The target is bacterial Ribonuclease N.

Target sequence: MGASLSLGLVPDSAQARRSTPQDTELSSPSGLAVAPLSSLPRQAQDVYGRIHQGGPFRYDKDGTVFFNRERALPRQPRGFYREYTVPTPGSRDRGARRIVCGGHELRQPETCFYTEDHYQSFLTIDPRR

Starting binder sequence: QTLEELYEEFYRRLKAAQEGKDDPDDNRPTRADLERDRRELEADGELPDFDRLYLRAVRRVLA

Predicted structure:
Amino acid sequence: MGASLSLGLVPDSAQARRSTPQDTELSSPSGLAVAPLSSLPRQAQDVYGRIHQGGPFRYDKDGTVFFNRERALPRQPRGFYREYTVPTPGSRDRGARRIVCGGHELRQPETCFYTEDHYQSFLTIDPRR
Amino acid sequence: QTLEELYEEFYRRLKAAQEGKDDPDDNRPTRADLERDRRELEADGELPDFDRLYLRAVRRVLA
């Protein structure tokens, strides 16, 4: 009759502050892998910075709605995601590298993702690293 | 950006995609994609503003 074991049900609230690893994976319910911004190609780092400044962008498609038609990114209302071209050095076309950011404020995206295979797979960008 | 401007962006982008005028190296939505989106969104009860405007644009393109 061990009815006084309240510790087994005591939430570890003290560890809910900074010890949870989830503070670096904002809004990534699909479990996409996370990559530090600093680990991406220099061109991707440059485009990421320009997104937060509102441009300038090189391509007409930059900043346009990304429809997430193949559902590789977490489900969100249409209009939540915007795409940006990441230049591939030496390429004559736009290449396959993109950043896709989601949010309600174009210069303050809530989350951004990187692809180098033309939207087939994505990494979540961690801007703190 | 106003909700009306977002609706106009959706319509312009979807219409251009159906006419083959969107970026040719992007994944263009097919008519079947739009029909699927319409079915899914019409089955939902309450839509966020973004999806409500998108559905309106899809309906106009498919009409």

All structures and binding outcomes here are computed predictions, not measurements.

Problem. Binder Tyr54, in helix 3, rests against target Phe67 and Arg78 and hydrogen-bonds to Arg69. With p.Tyr54Asn, would the complex be more or less stable?

Solution. Far less stable, the prediction says, and no reliable binding pose emerges. Asparagine is probably too short to replace the ring's packing or reach Arg69. The starting design remains the running best.

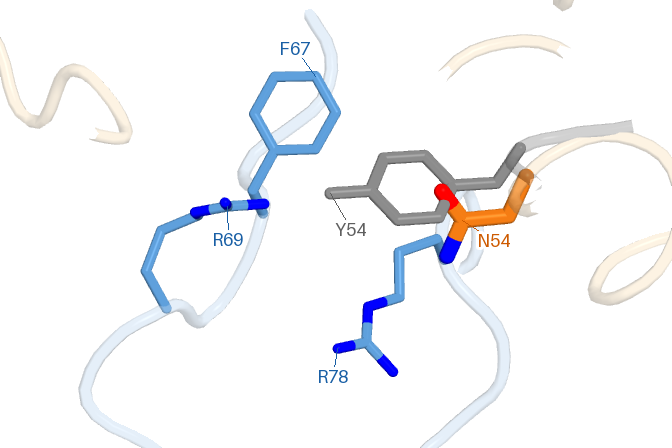
The p.Tyr54Asn variant is overlaid on the earlier pose, with the old side chain gray, the new one orange, and target Phe67, Arg69 and Arg78 blue. Each close-up shows one of several predicted models, with close polar atoms joined by dashes; the text follows the consensus of the predictions, so the two can differ.

Problem. Binder Glu9, in helix 1, touches target Val65 and forms a salt bridge with Arg82. Is p.Glu9Val a gain-of-affinity change?

Solution. No, predicted affinity drops sharply, and the binder's placement becomes uncertain. Valine cannot pair with arginine, and its branched shape may also suit the helix poorly.

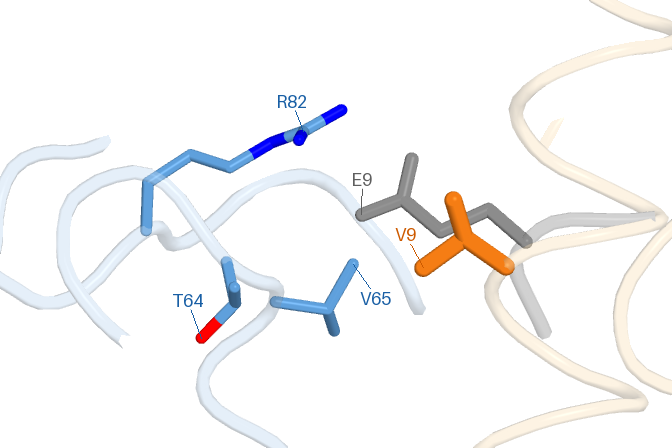
The p.Glu9Val change is shown with target Thr64, Val65 and Arg82.

Problem. Binder Asp51, in helix 3, contacts target Pro77 and hydrogen-bonds to the Arg78 backbone. Is the binder improved by p.Asp51Leu?

Solution. It appears not; predicted binding is far worse, with no dependable pose. Leucine's side chain cannot accept a hydrogen bond, which likely removes an anchor.

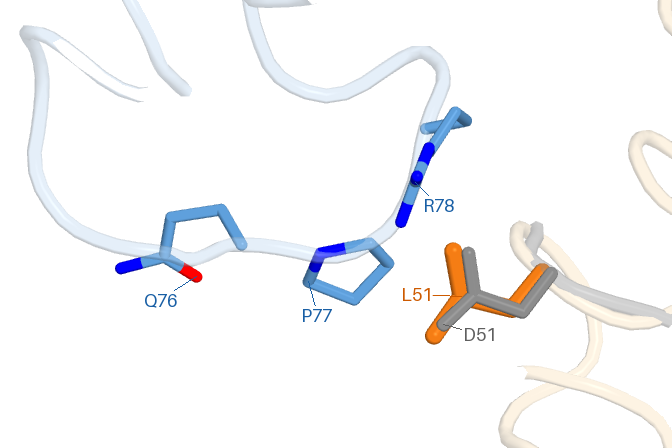
The p.Asp51Leu variant is overlaid on the earlier pose beside target Gln76, Pro77 and Arg78.

Problem. Binder Phe10, in helix 1, nestles among target Val65, Phe67, Arg78 and Gly79. Can you tell whether p.Phe10Tyr improves or worsens binding?

Solution. It greatly worsens predicted binding, leaving the complex's arrangement in doubt. The added hydroxyl may crowd this site or be buried without a partner.

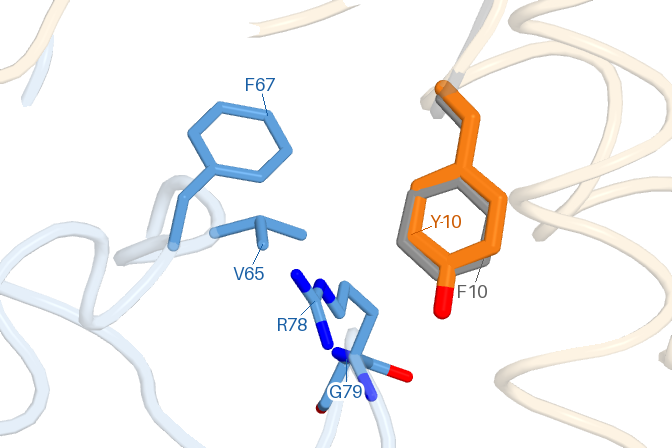
The p.Phe10Tyr change is shown with target Val65, Phe67, Arg78 and Gly79.

Problem. Binder Asp51 lies against target Pro77 and bonds to the Arg78 backbone. How does p.Asp51Ser fare compared with the running best?

Solution. It is predicted to fare far worse and cannot be placed reliably. Serine can hydrogen-bond but is shorter and uncharged. Together with the leucine result, this suggests that aspartate's carboxylate matters.

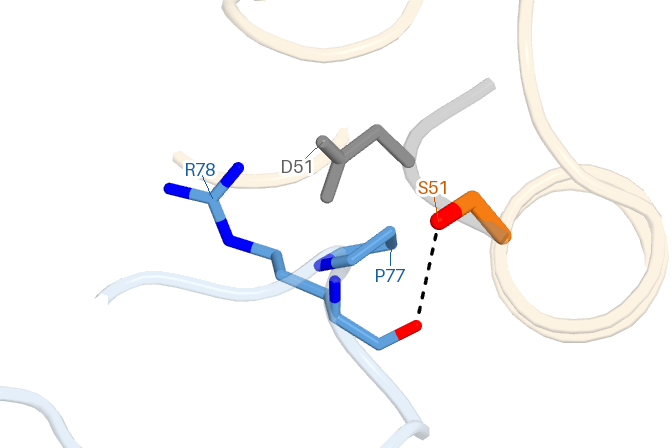
The p.Asp51Ser change is shown with target Pro77 and Arg78.

Problem. Binder Asp44, in the loop after helix 2, has no steady target partner. With p.Asp44Glu, would the complex be more or less stable?

Solution. More stable, by prediction. Glu44 forms a salt bridge with target Arg75, probably because the extra methylene brings its charge within reach. Binder Asp25 also gains packing and a hydrogen bond with target His118. This variant becomes the running best.

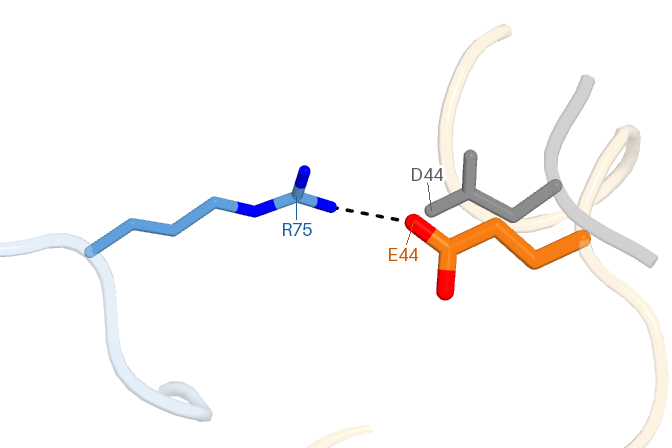
The p.Asp44Glu change is shown with target Arg75.

Problem. The ring of binder Phe10 meets target Val65, Phe67, Arg78 and Gly79. Is p.Phe10His a gain-of-affinity change?

Solution. No, computed affinity falls steeply, and no convincing pose remains. Histidine's smaller, more polar ring probably matches these nonpolar contacts poorly.

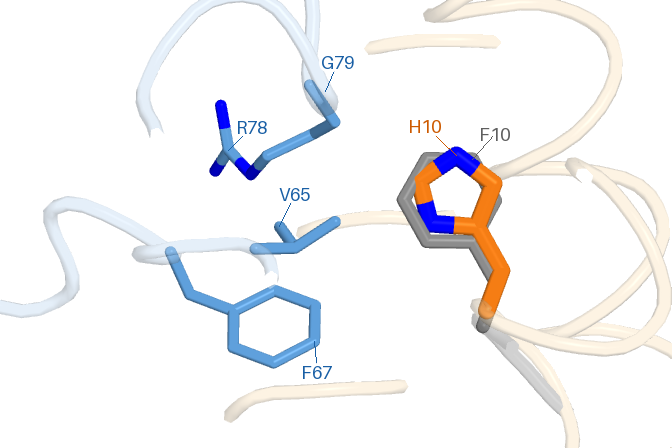
The p.Phe10His variant is overlaid on the earlier pose beside target Val65, Phe67, Arg78 and Gly79.

Problem. With binder Phe10 still occupying that same target patch, is the binder improved by p.Phe10Met?

Solution. It appears not; predicted binding worsens. Met10 keeps target Phe67 but loses Val65, Arg78 and Gly79. A flexible hydrophobic chain seems only a partial substitute for a broad, flat ring.

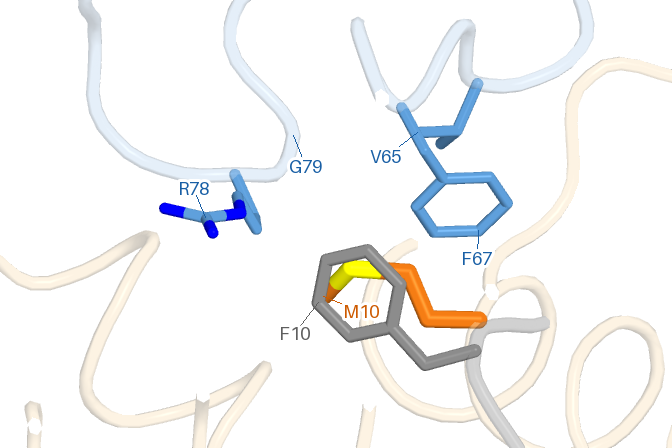
The p.Phe10Met change is shown with target Val65, Phe67, Arg78 and Gly79.

Problem. Binder Leu14, in helix 1, leans on target Phe67. Can you tell whether p.Leu14Gly improves or worsens binding?

Solution. It severely worsens modelled binding, and the pose is uncertain. Glycine offers no side chain to cover Phe67 and may loosen the helix too.

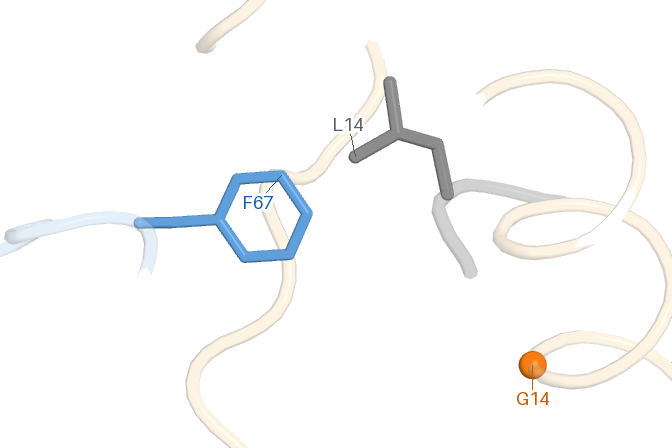
The p.Leu14Gly variant is overlaid on the earlier pose beside target Phe67.

Problem. Binder Pro48, in the loop before helix 3, sits against target Pro77. Briefly, how does p.Pro48Ile fare compared with the running best?

Solution. It fares far worse in the prediction, without a trustworthy pose. Isoleucine is also nonpolar, so proline's shape or its restraint on the backbone may be what counts.

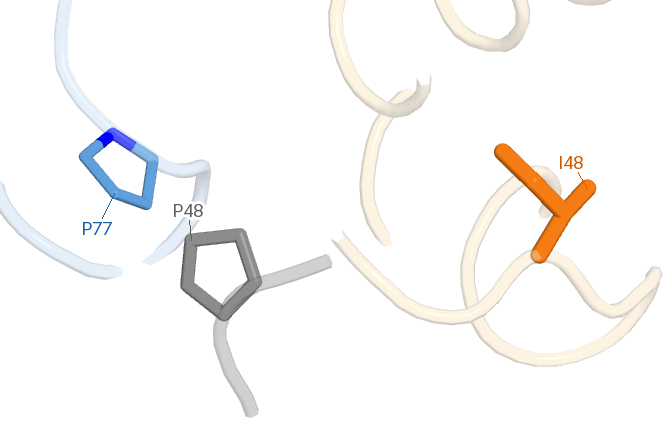
The p.Pro48Ile variant is overlaid on the earlier pose beside target Pro77.

Problem. Binder Phe10 contacts target Val65, Phe67, Arg78 and Gly79. If p.Phe10Tyr goes into the binder that now carries Glu44, is the complex more or less stable?

Solution. It is again predicted to be far less stable, with no reliable placement. The added salt bridge apparently cannot offset the hydroxyl's cost.

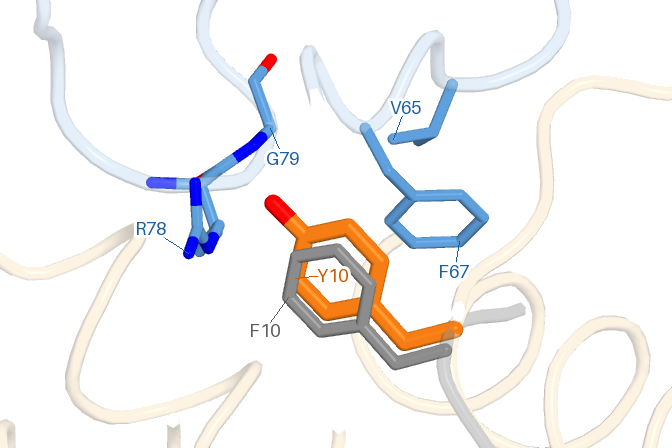
The p.Phe10Tyr change appears with target Val65, Phe67, Arg78 and Gly79.

Problem. Binder Glu40, in helix 2, forms a salt bridge with target Arg71. Is p.Glu40Ile a gain-of-affinity change?

Solution. No, it greatly reduces predicted affinity. Ile40 makes no lasting target contact. Among other shifts, binder Phe10 loses target Phe67 and binder Asp25 loses a hydrogen bond to target His118, although binder Asp23 gains a salt bridge with target Arg94. Losing the Arg71 pairing is the likeliest cause.

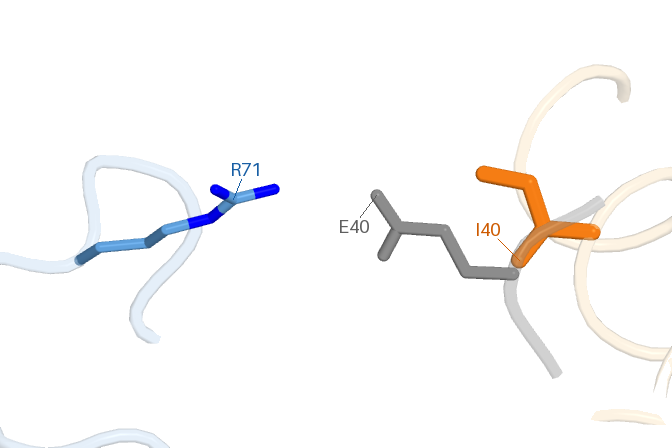
The p.Glu40Ile change is shown with target Arg71.

Problem. Binder Glu40 still pairs with target Arg71 in the running best. Is the binder improved by p.Glu40Ser?

Solution. It appears not; computed binding is far worse. Ser40 finds no steady partner. Binder Pro29 gains packing with target Arg69, but contacts with target Val65, Phe66 and His118 are lost. Neither the polar nor the nonpolar replacement serves, which points to glutamate's charge and reach.

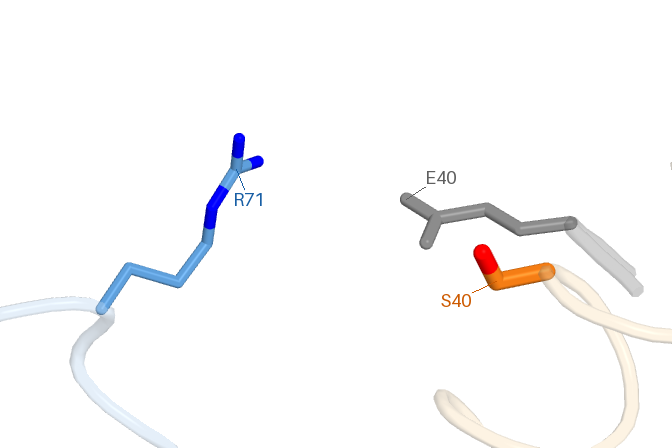
The p.Glu40Ser change is shown with target Arg71.

Problem. Binder Glu9 touches target Val65, hydrogen-bonds to its backbone and pairs with target Arg82. Can you tell whether p.Glu9Met improves or worsens binding?

Solution. It sharply worsens predicted binding, leaving no credible pose. Methionine is long and suits helices, so the missing carboxylate best explains both this result and valine's.

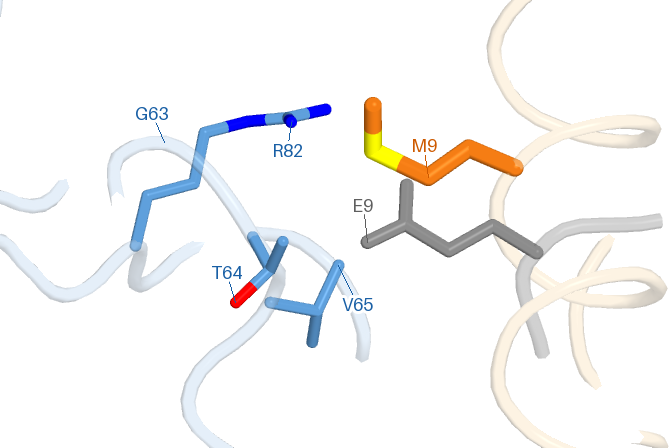
The p.Glu9Met change is shown with target Gly63, Thr64, Val65 and Arg82.

Problem. Binder Phe50, early in helix 3, lies across target Pro77, Arg78, Gly79, Phe80 and His104. How does p.Phe50Pro fare compared with the running best?

Solution. It is predicted to fare better and becomes the running best. Pro50 touches only target Pro77, while binder Asn27 gains packing with target Arg69 and binder Asp37 gains a salt bridge with target Arg71. The local contacts do not explain the gain; proline may steady the start of the helix or let the binder settle differently.

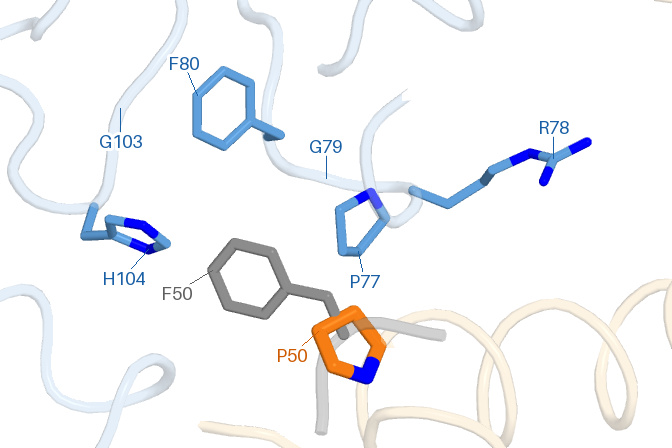
The p.Phe50Pro change is shown with target Pro77, Arg78, Gly79, Phe80, Gly103 and His104.

Problem. Binder Asp22, in the loop after helix 1, makes no persistent target contact. With p.Asp22Ala, would the complex be more or less stable?

Solution. About equally stable, as modelled. Ala22 also lacks a partner, suggesting that this side chain contributes little. The change is not kept.

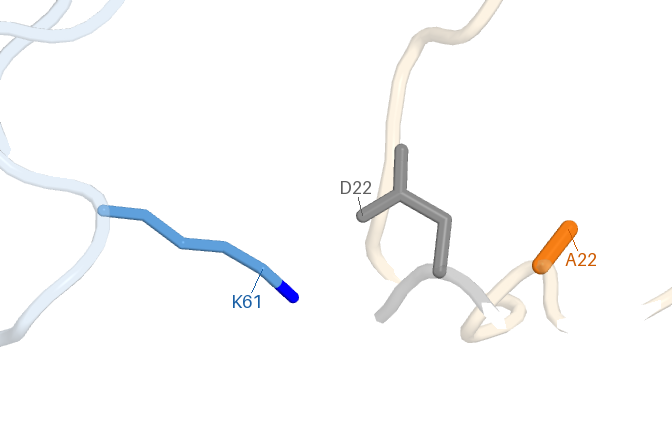
The p.Asp22Ala change is shown with target Lys61.

Problem. Binder Glu4, in helix 1, has no regular contact with the target. Is p.Glu4Arg a gain-of-affinity change?

Solution. No, predicted affinity is essentially unchanged. Arg4 engages nothing on the target either, and is probably too distant for the charge reversal to matter. The running best keeps Glu4.

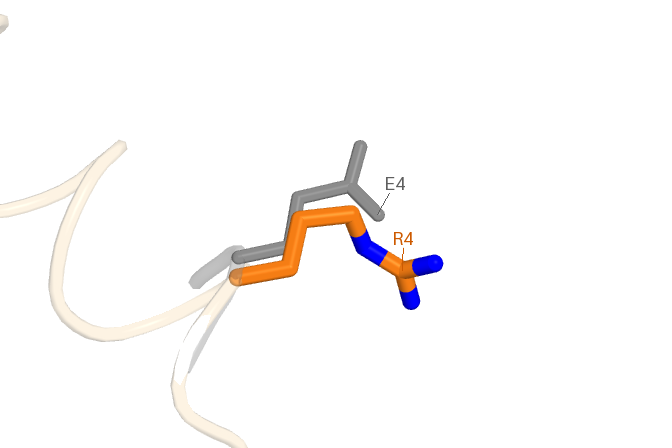
The p.Glu4Arg change is shown with no target residue near enough to draw.

Problem. Binder Arg28, in the loop before helix 2, has a backbone hydrogen bond to target Arg69. Is the binder improved by p.Arg28Val?

Solution. It appears so; predicted binding improves, and the change is kept. Val28 packs against target Phe67 in place of that bond, and binder Asp26 gains a salt bridge with target Arg94. Nonpolar cover for Phe67 and less positive charge near an arginine-rich surface may both help.

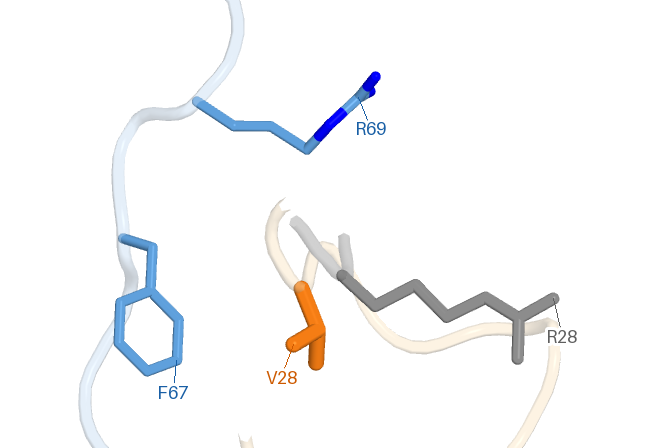
The p.Arg28Val change is shown with target Phe67 and Arg69.

The best design overall carries p.Arg28Val + p.Asp44Glu + p.Phe50Pro. Its predicted binding is far better than the start's, and its interface is modelled with confidence.

Final binder sequence: QTLEELYEEFYRRLKAAQEGKDDPDDNVPTRADLERDRRELEAEGELPDPDRLYLRAVRRVLA

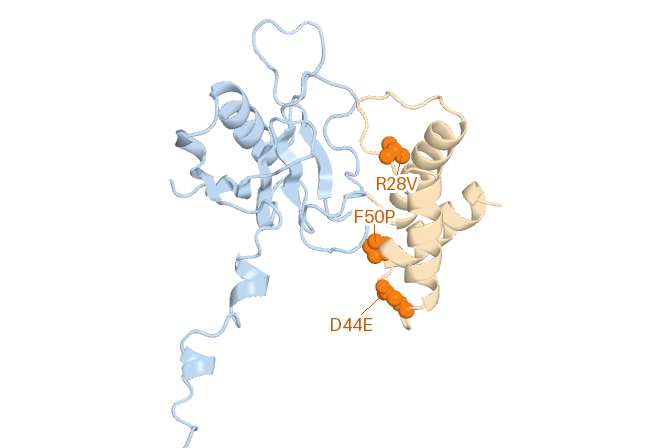
The final complex shows the target in pale blue and the binder in pale orange, with side chains that differ from the start as orange spheres.

The predictions favor a binder that surrounds target Phe67 with hydrophobic surface. Binder Phe10, Leu14 and Tyr54 are central, joined by Val28 and Pro29. Position 10 prefers phenylalanine to tyrosine, histidine or methionine, and prolines at binder positions 48 and 50 suit target Pro77.

Around this core, they favor acidic side chains that reach the target's arginines: binder Glu9 for Arg82, Glu40 for Arg71, Glu44 for Arg75, and Asp51 for Arg78 and its backbone. Binder Asp23, Asp26, Asp33 and Asp37 also form modelled salt bridges, though no variant tests them.

The changes to avoid are those that neutralize binder positions 9, 40 or 51, shrink Leu14 or Tyr54, or disturb Phe10 or Pro48. Positions 4 and 22 tolerate the changes tried but offer no predicted gain.